Edits to a nanobody against a cyclophilin-like protein from Bacillales

Target sequence: MIPIHIIVGGSTFTATLNNNETTQALIAQFPMTIQMKELNGLEKYNDLPEELPAASTERPETIHAGEIMSWSGNTLVLFYQTFSNSYGGYVLLGSVDDPSNLAATLGSGHVQVTWSLAE

Starting nanobody (both chains numbered sequentially, without an antibody scheme): QVQLQESGGGLVQAGGSLRLSCAVSGSISSIAVMDWYRQAPGKQRELVASLLGESSTVYADSVKGRFTITRDNAKNTVYLQMNSLKPEDTAVYYCHAITKRPRLERGEYEYWGQGTQVTVSS

Structure prediction before any mutation:
């Protein structure tokens, strides 16, 4: 379990990542401040410069607000709504500990987000 | 729109090799996930291999070490190299793709090929 911070404007969200080769490759790029783009009213994403390795993929029946995944090898995804999902190909990375205000804080468009290790 | 066309199937002796091709119409760069599935008679379609983006690969346990999925961007083609083939690999093999940034309301973001038969004789 890897504690991280997700910082949006003046707000800090604590999140917890799994500990595997995918998440190790991701946090090697921390701290990072990136523009995260809006998709479908459900998620923000950024295409990272390097692909992340994967050991398995997931087809979750429900995606929950606060879940953090990768997509297409190099796309970092932060979901901020809960919805029914039918698609595979996701790699589960972790989740925001308390997503209660996440959607409101992220807003409706693209947004600058800082990702860092906790501390 | 994406269209997928498989080729390279056929009859092969156990222990042999085949390479399947999946030609992608349009830009392969618009594809987030390329998969190979297979369906044997009387069985459900099962995932064989996934290519996530350019180089991140996932394999079913039954084919690990024997099958390799790769892509050739210049040719807009994805390959499945199948080595050490066994009679239980006999199936119709399907190419499958999921596009980047699927728009949930549009309904056209995953695509299937027509399938190519692979028959492995003992």
């Amino acid at each position: 379990m890897i504690p991280i911070h997700i910082i949006v404007g003046g707000s800090t969200f604590t999140a917890t990542l799994n500990n595997n080769e995918t998440t190790q490759a991701l946090i090697a790029q921390f701290p990072m401040t990136i523009q995260m783009k809006e998709l479908n009213g459900l998620e923000k994403y950024n295409d990272l410069p390097e692909e992340l390795p994967a050991a398995s993929t997931e087809r979750p029946e429900t995606i929950h607000a606060g879940e953090i995944m990768s997509w297409s090898g190099n796309t970092l995804v932060l979901f901020y709504q809960t919805f029914s999902n039918s698609y595979g190909g996701y790699v589960l990375l972790g989740s925001v500990d308390d997503p209660s205000n996440l959607a409101a804080t992220l807003g409706s468009g693209h947004v600058q987000v800082t990702w860092s290790l906790a501390e | 729109q994406v269209q997928l066309q498989e080729s390279g199937g056929g009859l092969v002796q156990a222990g042999g090799s085949l390479r399947l091709s999946c030609a992608v119409s349009g830009s392969i760069s618009s594809i987030a996930v390329m998969d190979w599935y297979r369906q044997a008679p009387g069985k459900q379609r099962e995932l064989v291999a996934s290519l996530l983006g350019e180089s991140s690969t996932v394999y079913a346990d039954s084919v690990k070490g024997r099958f390799t999925i790769t892509r050739d961007n210049a040719k807009n083609t994805v390959y499945l190299q199948m080595n050490s083939l066994k009679p239980e690999d006999t199936a119709v093999y399907y190419c499958h793709a999921i596009t980047k940034r699927p728009r949930l309301e549009r309904g056209e973001y995953e695509y299937w090929g027509q399938g190519t038969q692979v028959t492995v004789s003992s």

All structures and binding outcomes here were predicted by computation, and none was measured.

1. The first candidate carried Pro102Lys in CDR3, where the proline had only grazed target Leu39, Asn40 and Trp71. The edit was predicted to loosen the binder's grip greatly and was dropped. No reliable binding arrangement emerged, and the proline's sparse contacts did not explain why.

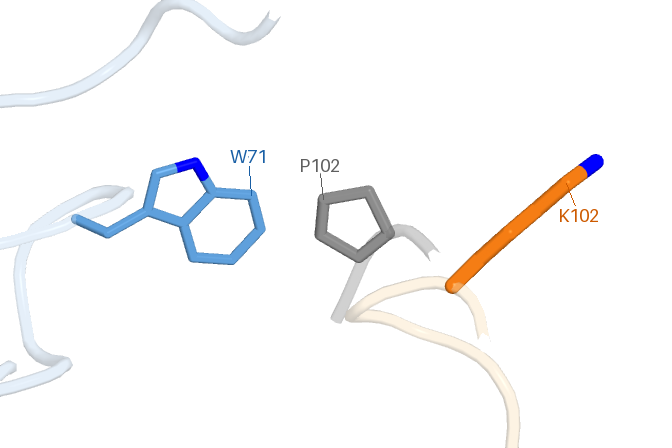
Pro102Lys beside target Trp71, with the old side chain gray, the new one orange and target residues blue. These views use one predicted model apiece and draw its polar contacts as dashes; the description keeps to bonds found in a majority of the models.

2. Ala32Gly altered a CDR1 alanine that rested against target Trp71 and hydrogen-bonded through its backbone to target Ser72. This candidate was expected to bind more tightly and became the best design so far. The glycine only brushed Ser72, but binder Leu52 gained contact with that serine. Removing the methyl group may have let the neighboring loops settle more comfortably.

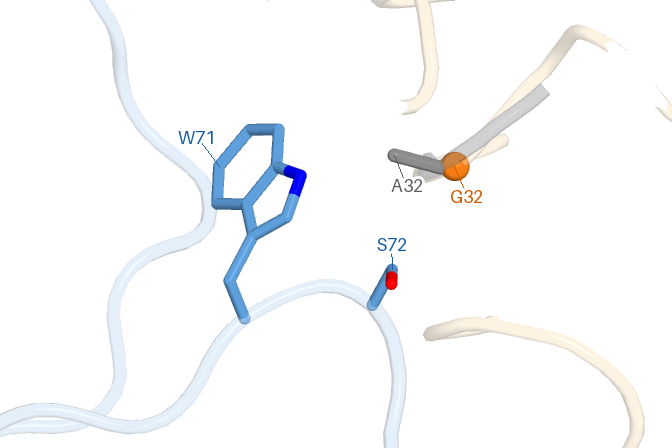
Ala32Gly with target Trp71 and Ser72.

3. Leu52His+Ser55Asn changed CDR2, where the leucine lay against target Thr57 and Ser72 and the serine made backbone and side-chain hydrogen bonds to target Glu51. Predicted affinity came out far behind the best design so far, and the pair was discarded. No dependable complex was obtained. A polar ring may have suited the leucine's site poorly, but the edits were not separated.

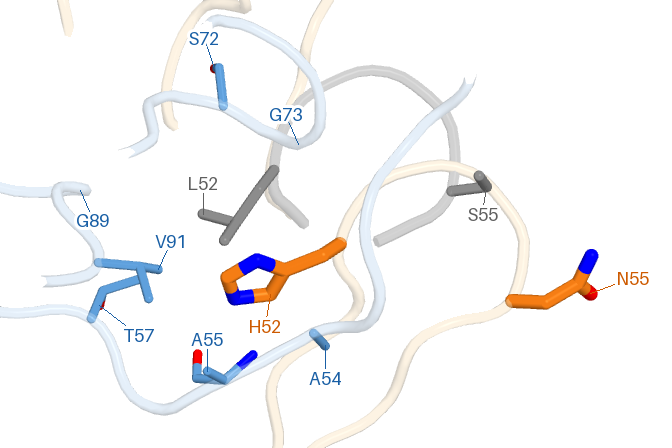
Leu52His+Ser55Asn near target Thr57, Ser72 and Gly73.

4. Ser55Lys+Ile98Phe+Glu105Arg replaced the same serine and two CDR3 residues: an isoleucine touching target Trp71 and Gly88, and a glutamate without lasting contacts. Modelled recognition improved, and all three edits were carried forward. Binder Lys55 kept the backbone bond to target Glu51 and lay against it, Phe98 met target Arg59, Tyr87 and Gly88, and Arg105 made no steady contact. A positive charge beside an acidic loop and a broader aromatic surface were both plausible contributors.

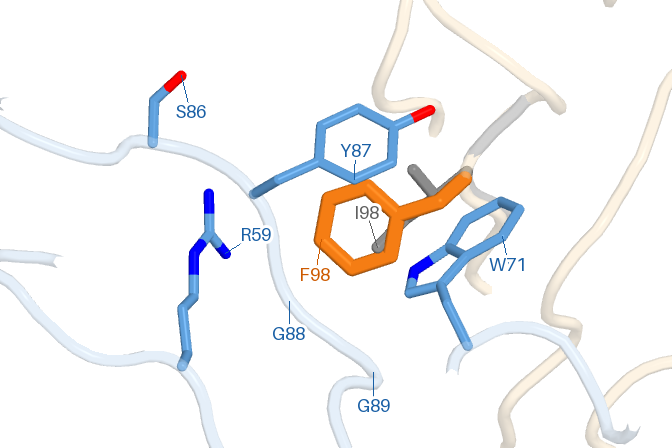
Ile98Phe among target Arg59, Trp71, Tyr87 and Gly88.

5. In Ser56Thr+Pro102Lys, the CDR2 serine had hydrogen-bonded to target Glu51 and the backbone of target Leu52. The proline by now touched target Tyr87 and made a backbone bond to target Asn40. The pair raised predicted binding, giving a new best design so far. The threonine preserved the serine's bonds and added packing on target Pro53 and Ala54, while the lysine only skimmed target Leu39 and Asn40. Binder Gly53 gained a backbone bond to target Ser72, and binder Arg101 a salt bridge to target Glu43. Given candidate 1, the effect of Pro102Lys apparently depended on the surrounding sequence.

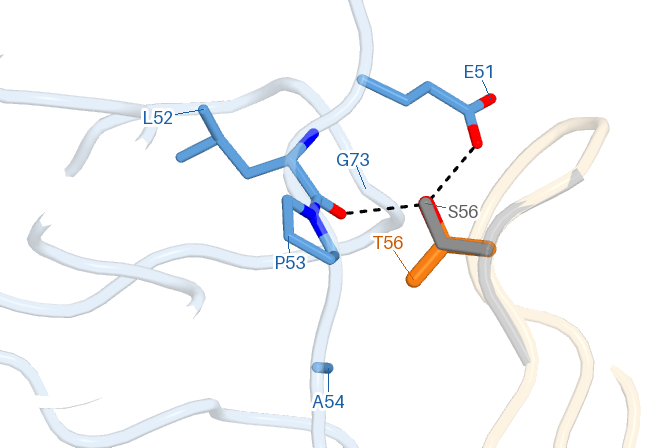
Ser56Thr with target Glu51, Leu52, Pro53 and Ala54.

6. Phe98Pro replaced the ring that sat among target Arg59, Trp71, Tyr87 and Gly88. The computed grip loosened sharply, so phenylalanine stayed. Proline scarcely reached Trp71 and Tyr87, and the bond from binder Gly53 to target Ser72 disappeared. It was probably too small to cover this patch and may also have distorted CDR3.

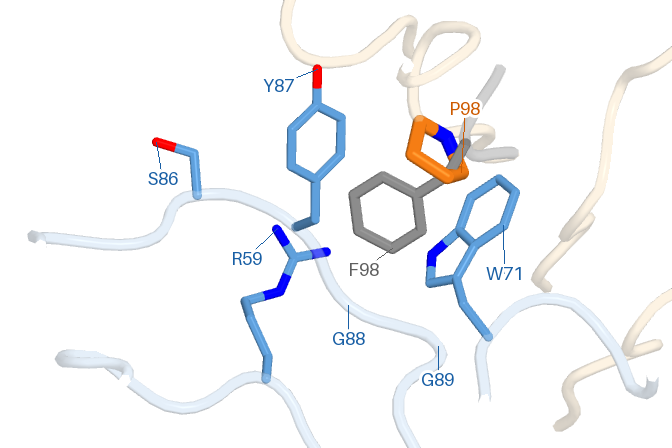
Phe98Pro among target Arg59, Trp71, Tyr87 and Gly88.

7. Lys55Ser+Thr56Ser+Phe98Ile restored three starting residues. The lysine had by then formed a salt bridge with target Glu50, the threonine packed on target Pro53 and Ala54, and the phenylalanine reached target Arg59. This candidate was expected to bind more weakly and was set aside. All those contacts vanished, although both serines still bonded to target Glu51. Hydrogen bonds alone seemed not to replace the lost charge pairing and packing.

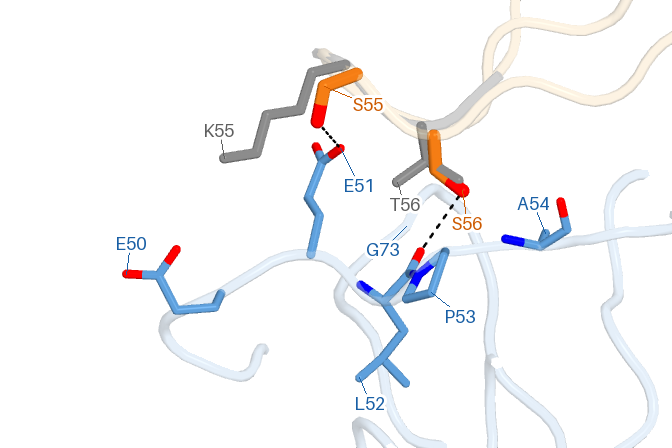
Lys55Ser+Thr56Ser along target Glu50, Glu51, Pro53 and Ala54.

8. Gly32Tyr put a large ring where the glycine's backbone now bonded to target Ser72. Predicted affinity fell far behind, and glycine was retained. No credible binding mode was found. Since even alanine had fared worse than glycine, there was probably little room for a side chain.

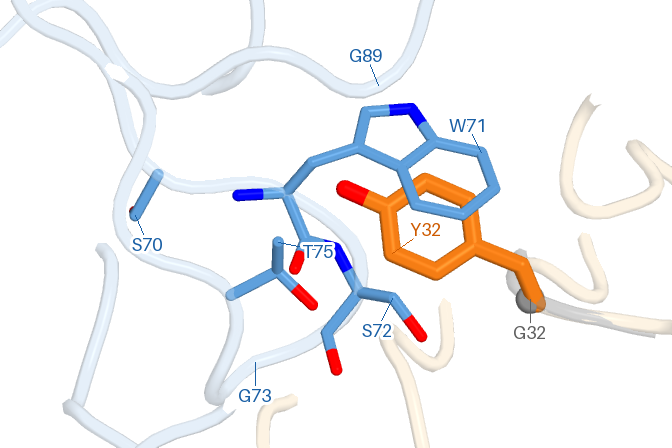
Gly32Tyr, overlaid on the earlier design's pose, near target Trp71, Ser72 and Gly73.

9. Gly32Ser+Leu52Phe+Leu104Trp enlarged that glycine, the leucine on target Thr57 and Ser72, and a CDR3 leucine that grazed target Asn40. Modelled recognition deteriorated greatly, and none of the edits was kept. The serine contacted target Trp71 and Ser72, the phenylalanine additionally reached target Gly73, and the tryptophan met target Leu39, Trp71 and Tyr87. However, binder Val33 left Trp71 and binder Gly53 lost its bond to Ser72, suggesting that the added bulk displaced existing contacts.

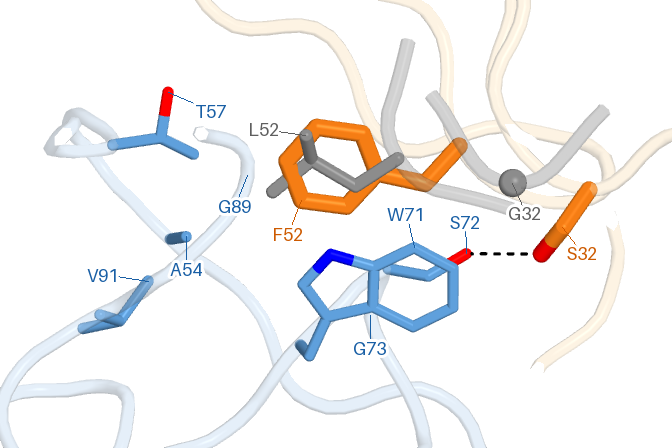
Gly32Ser+Leu52Phe near target Thr57, Trp71, Ser72 and Gly73.

10. Val58Asn+Leu104Gly replaced a CDR2 valine lying along target Ala54, Ala55 and Ser56, and the leucine near target Asn40. The pair lowered predicted binding and was not adopted. The asparagine touched only Ala55, bonding to its backbone, and the glycine made a backbone bond to Asn40. Binder Arg101 also left target Trp71. The new polar bonds apparently did not make up for the lost packing.

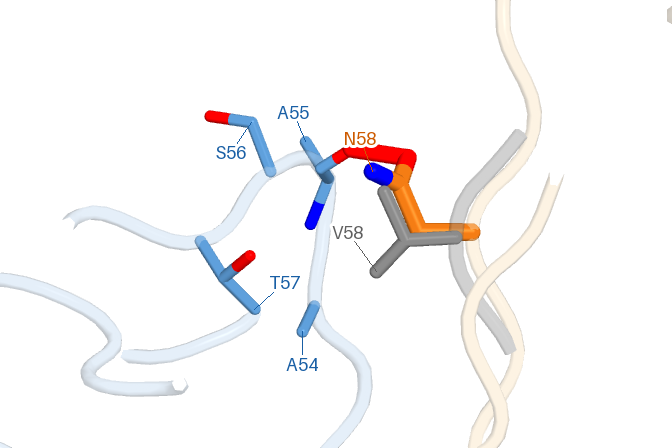
Val58Asn with target Ala54, Ala55 and Ser56.

11. Thr56Ser+Tyr109Gly trimmed the threonine on target Pro53 and Ala54 and a CDR3 tyrosine on target Ser86 and Tyr87. The predicted grip stayed about the same, and the best design so far stood. The serine kept the hydrogen bonds without the packing, while the glycine's backbone bonded to Tyr87. Binder Thr99, Lys100 and Lys102 gained contacts that may have compensated. This result suggested that candidate 7 had suffered mainly from its other two edits.

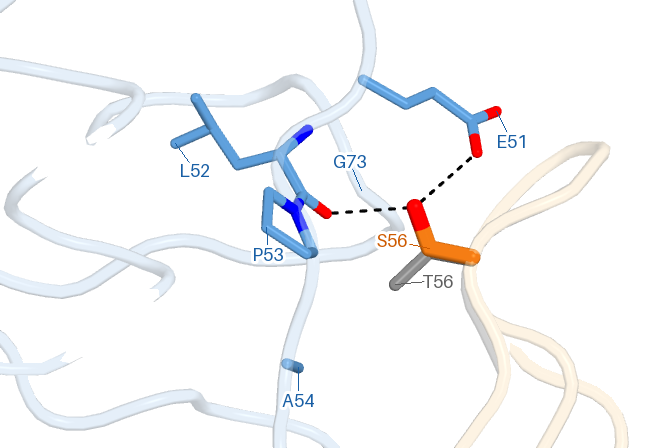
Thr56Ser with target Glu51, Leu52, Pro53 and Ala54.

12. Ser50Pro+Thr99Lys+Arg101Lys changed a CDR2 serine barely reaching target Thr57 and a CDR3 threonine whose backbone bonded to target Tyr87. The arginine, also in CDR3, paired with target Glu43 amid target Leu39, Trp71, Tyr87 and Tyr90. Weaker binding was expected, and the edits were dropped. Contacts at binder positions 50 and 99 persisted. Binder Lys101 kept the salt bridge and hydrogen-bonded to Tyr90 but lost Trp71, and binder Gly53 lost its bond to target Ser72. Arginine's flat end may have fitted the aromatic surroundings better, though the proline could also have been responsible.

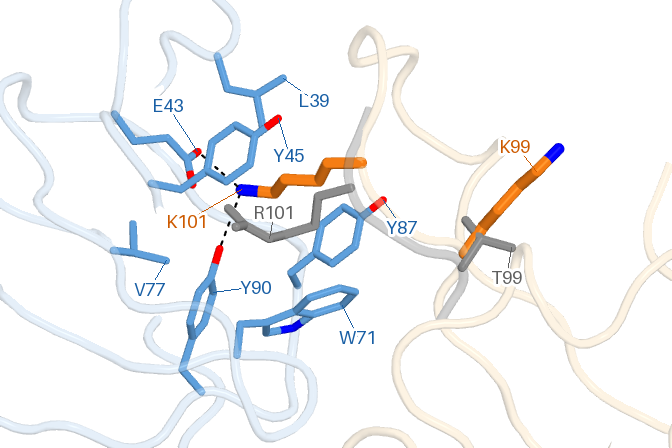
Thr99Lys+Arg101Lys among target Leu39, Glu43, Trp71, Tyr87 and Tyr90.

13. Ser50Thr+Leu52Val placed beta-branched residues at the serine near target Thr57 and the leucine on target Thr57 and Ser72. Computed affinity came out far behind, so neither was retained. The threonine made no stable contact, while the valine kept the leucine's partners and added a backbone bond to target Gly73. Binder Gly53 again lost its bond to Ser72, hinting at a shift in CDR2, but the contacts did not explain so large a decline.

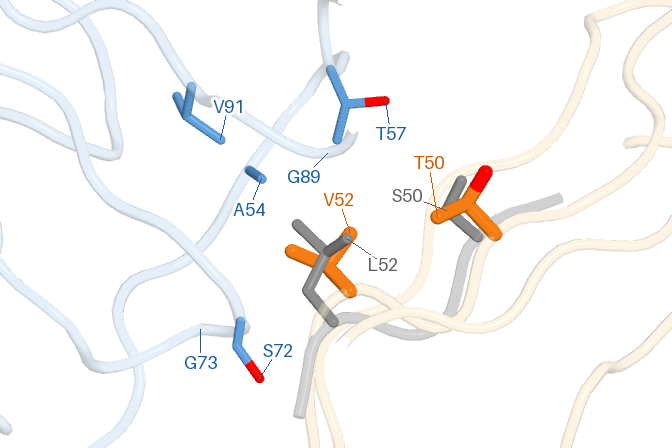
Ser50Thr+Leu52Val near target Thr57, Ser72 and Gly73.

14. Lys55Arg+Val58Gly altered the lysine engaging target Glu50 and Glu51 and the valine spanning target Ala54 to Ser56. Predicted recognition deteriorated severely, and the pair was rejected. The arginine kept only the backbone bond to Glu51, the glycine hardly reached Ala55, and binder Gly53 lost its bond to target Ser72. Losing both the salt bridge and the packing probably weakened the hold of CDR2 on this loop.

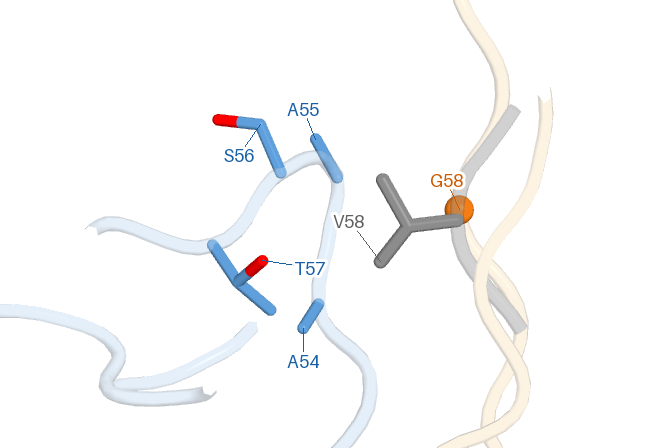
Val58Gly with target Ala54, Ala55 and Ser56.

15. Thr99Val replaced the hydroxyl of the CDR3 threonine whose backbone bonded to target Tyr87 with a methyl group. Predicted binding remained essentially intact, and threonine stayed. Valine made the same bond, presumably because it required only the main chain.

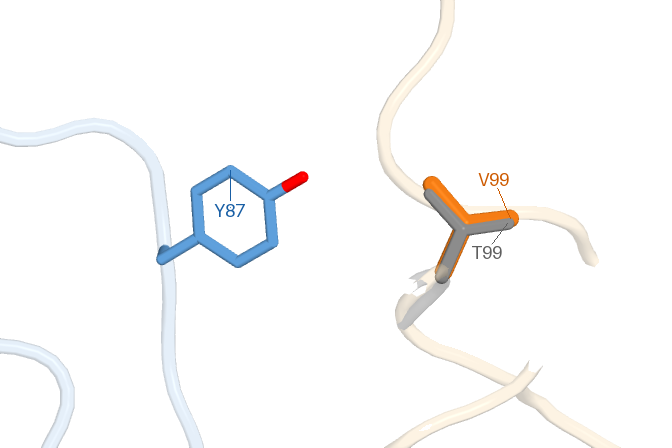
Thr99Val beside target Tyr87.

The best design overall was candidate 5, carrying Ala32Gly+Ser55Lys+Ser56Thr+Ile98Phe+Pro102Lys+Glu105Arg. Its interface was modelled with confidence, and it was predicted to bind far better than the starting nanobody.

Final sequence: QVQLQESGGGLVQAGGSLRLSCAVSGSISSIGVMDWYRQAPGKQRELVASLLGEKTTVYADSVKGRFTITRDNAKNTVYLQMNSLKPEDTAVYYCHAFTKRKRLRRGEYEYWGQGTQVTVSS

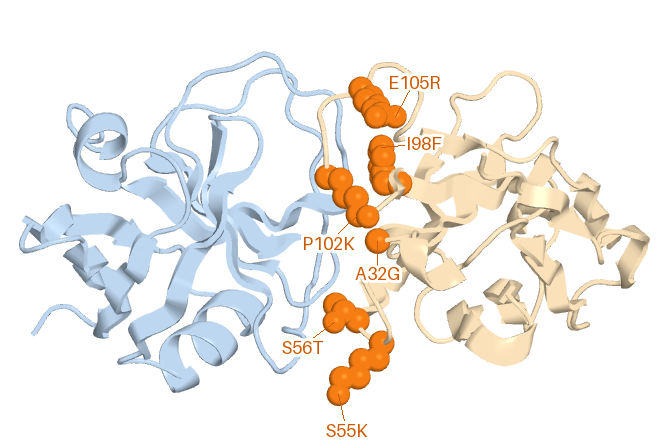
The final complex, with the target pale blue, the binder pale orange and side chains that differ from the start shown as orange spheres.

The predictions favored a binder that held two areas of this target. Along the target loop from Glu50 to Thr57, they favored lysine at binder position 55 for the acidic residues, a small hydroxyl side chain at 56, and nonpolar packing from leucine at 52 and valine at 58. Around target Trp71 and Tyr87, they favored an aromatic ring at binder position 98 and an arginine at 101 that also reached target Glu43. Beside target Ser72, glycine was preferred at binder position 32, and every candidate that lost the backbone bond from binder Gly53 fared worse. Binder positions 99 and 109 appeared more tolerant.

The clearest things to avoid, each tested alone, were bulk at binder position 32 and proline at 98. Replacing binder Leu52 or Val58 was also consistently disfavored, although only ever alongside other edits. Extra contacts elsewhere did not reliably improve predicted binding when established ones were lost.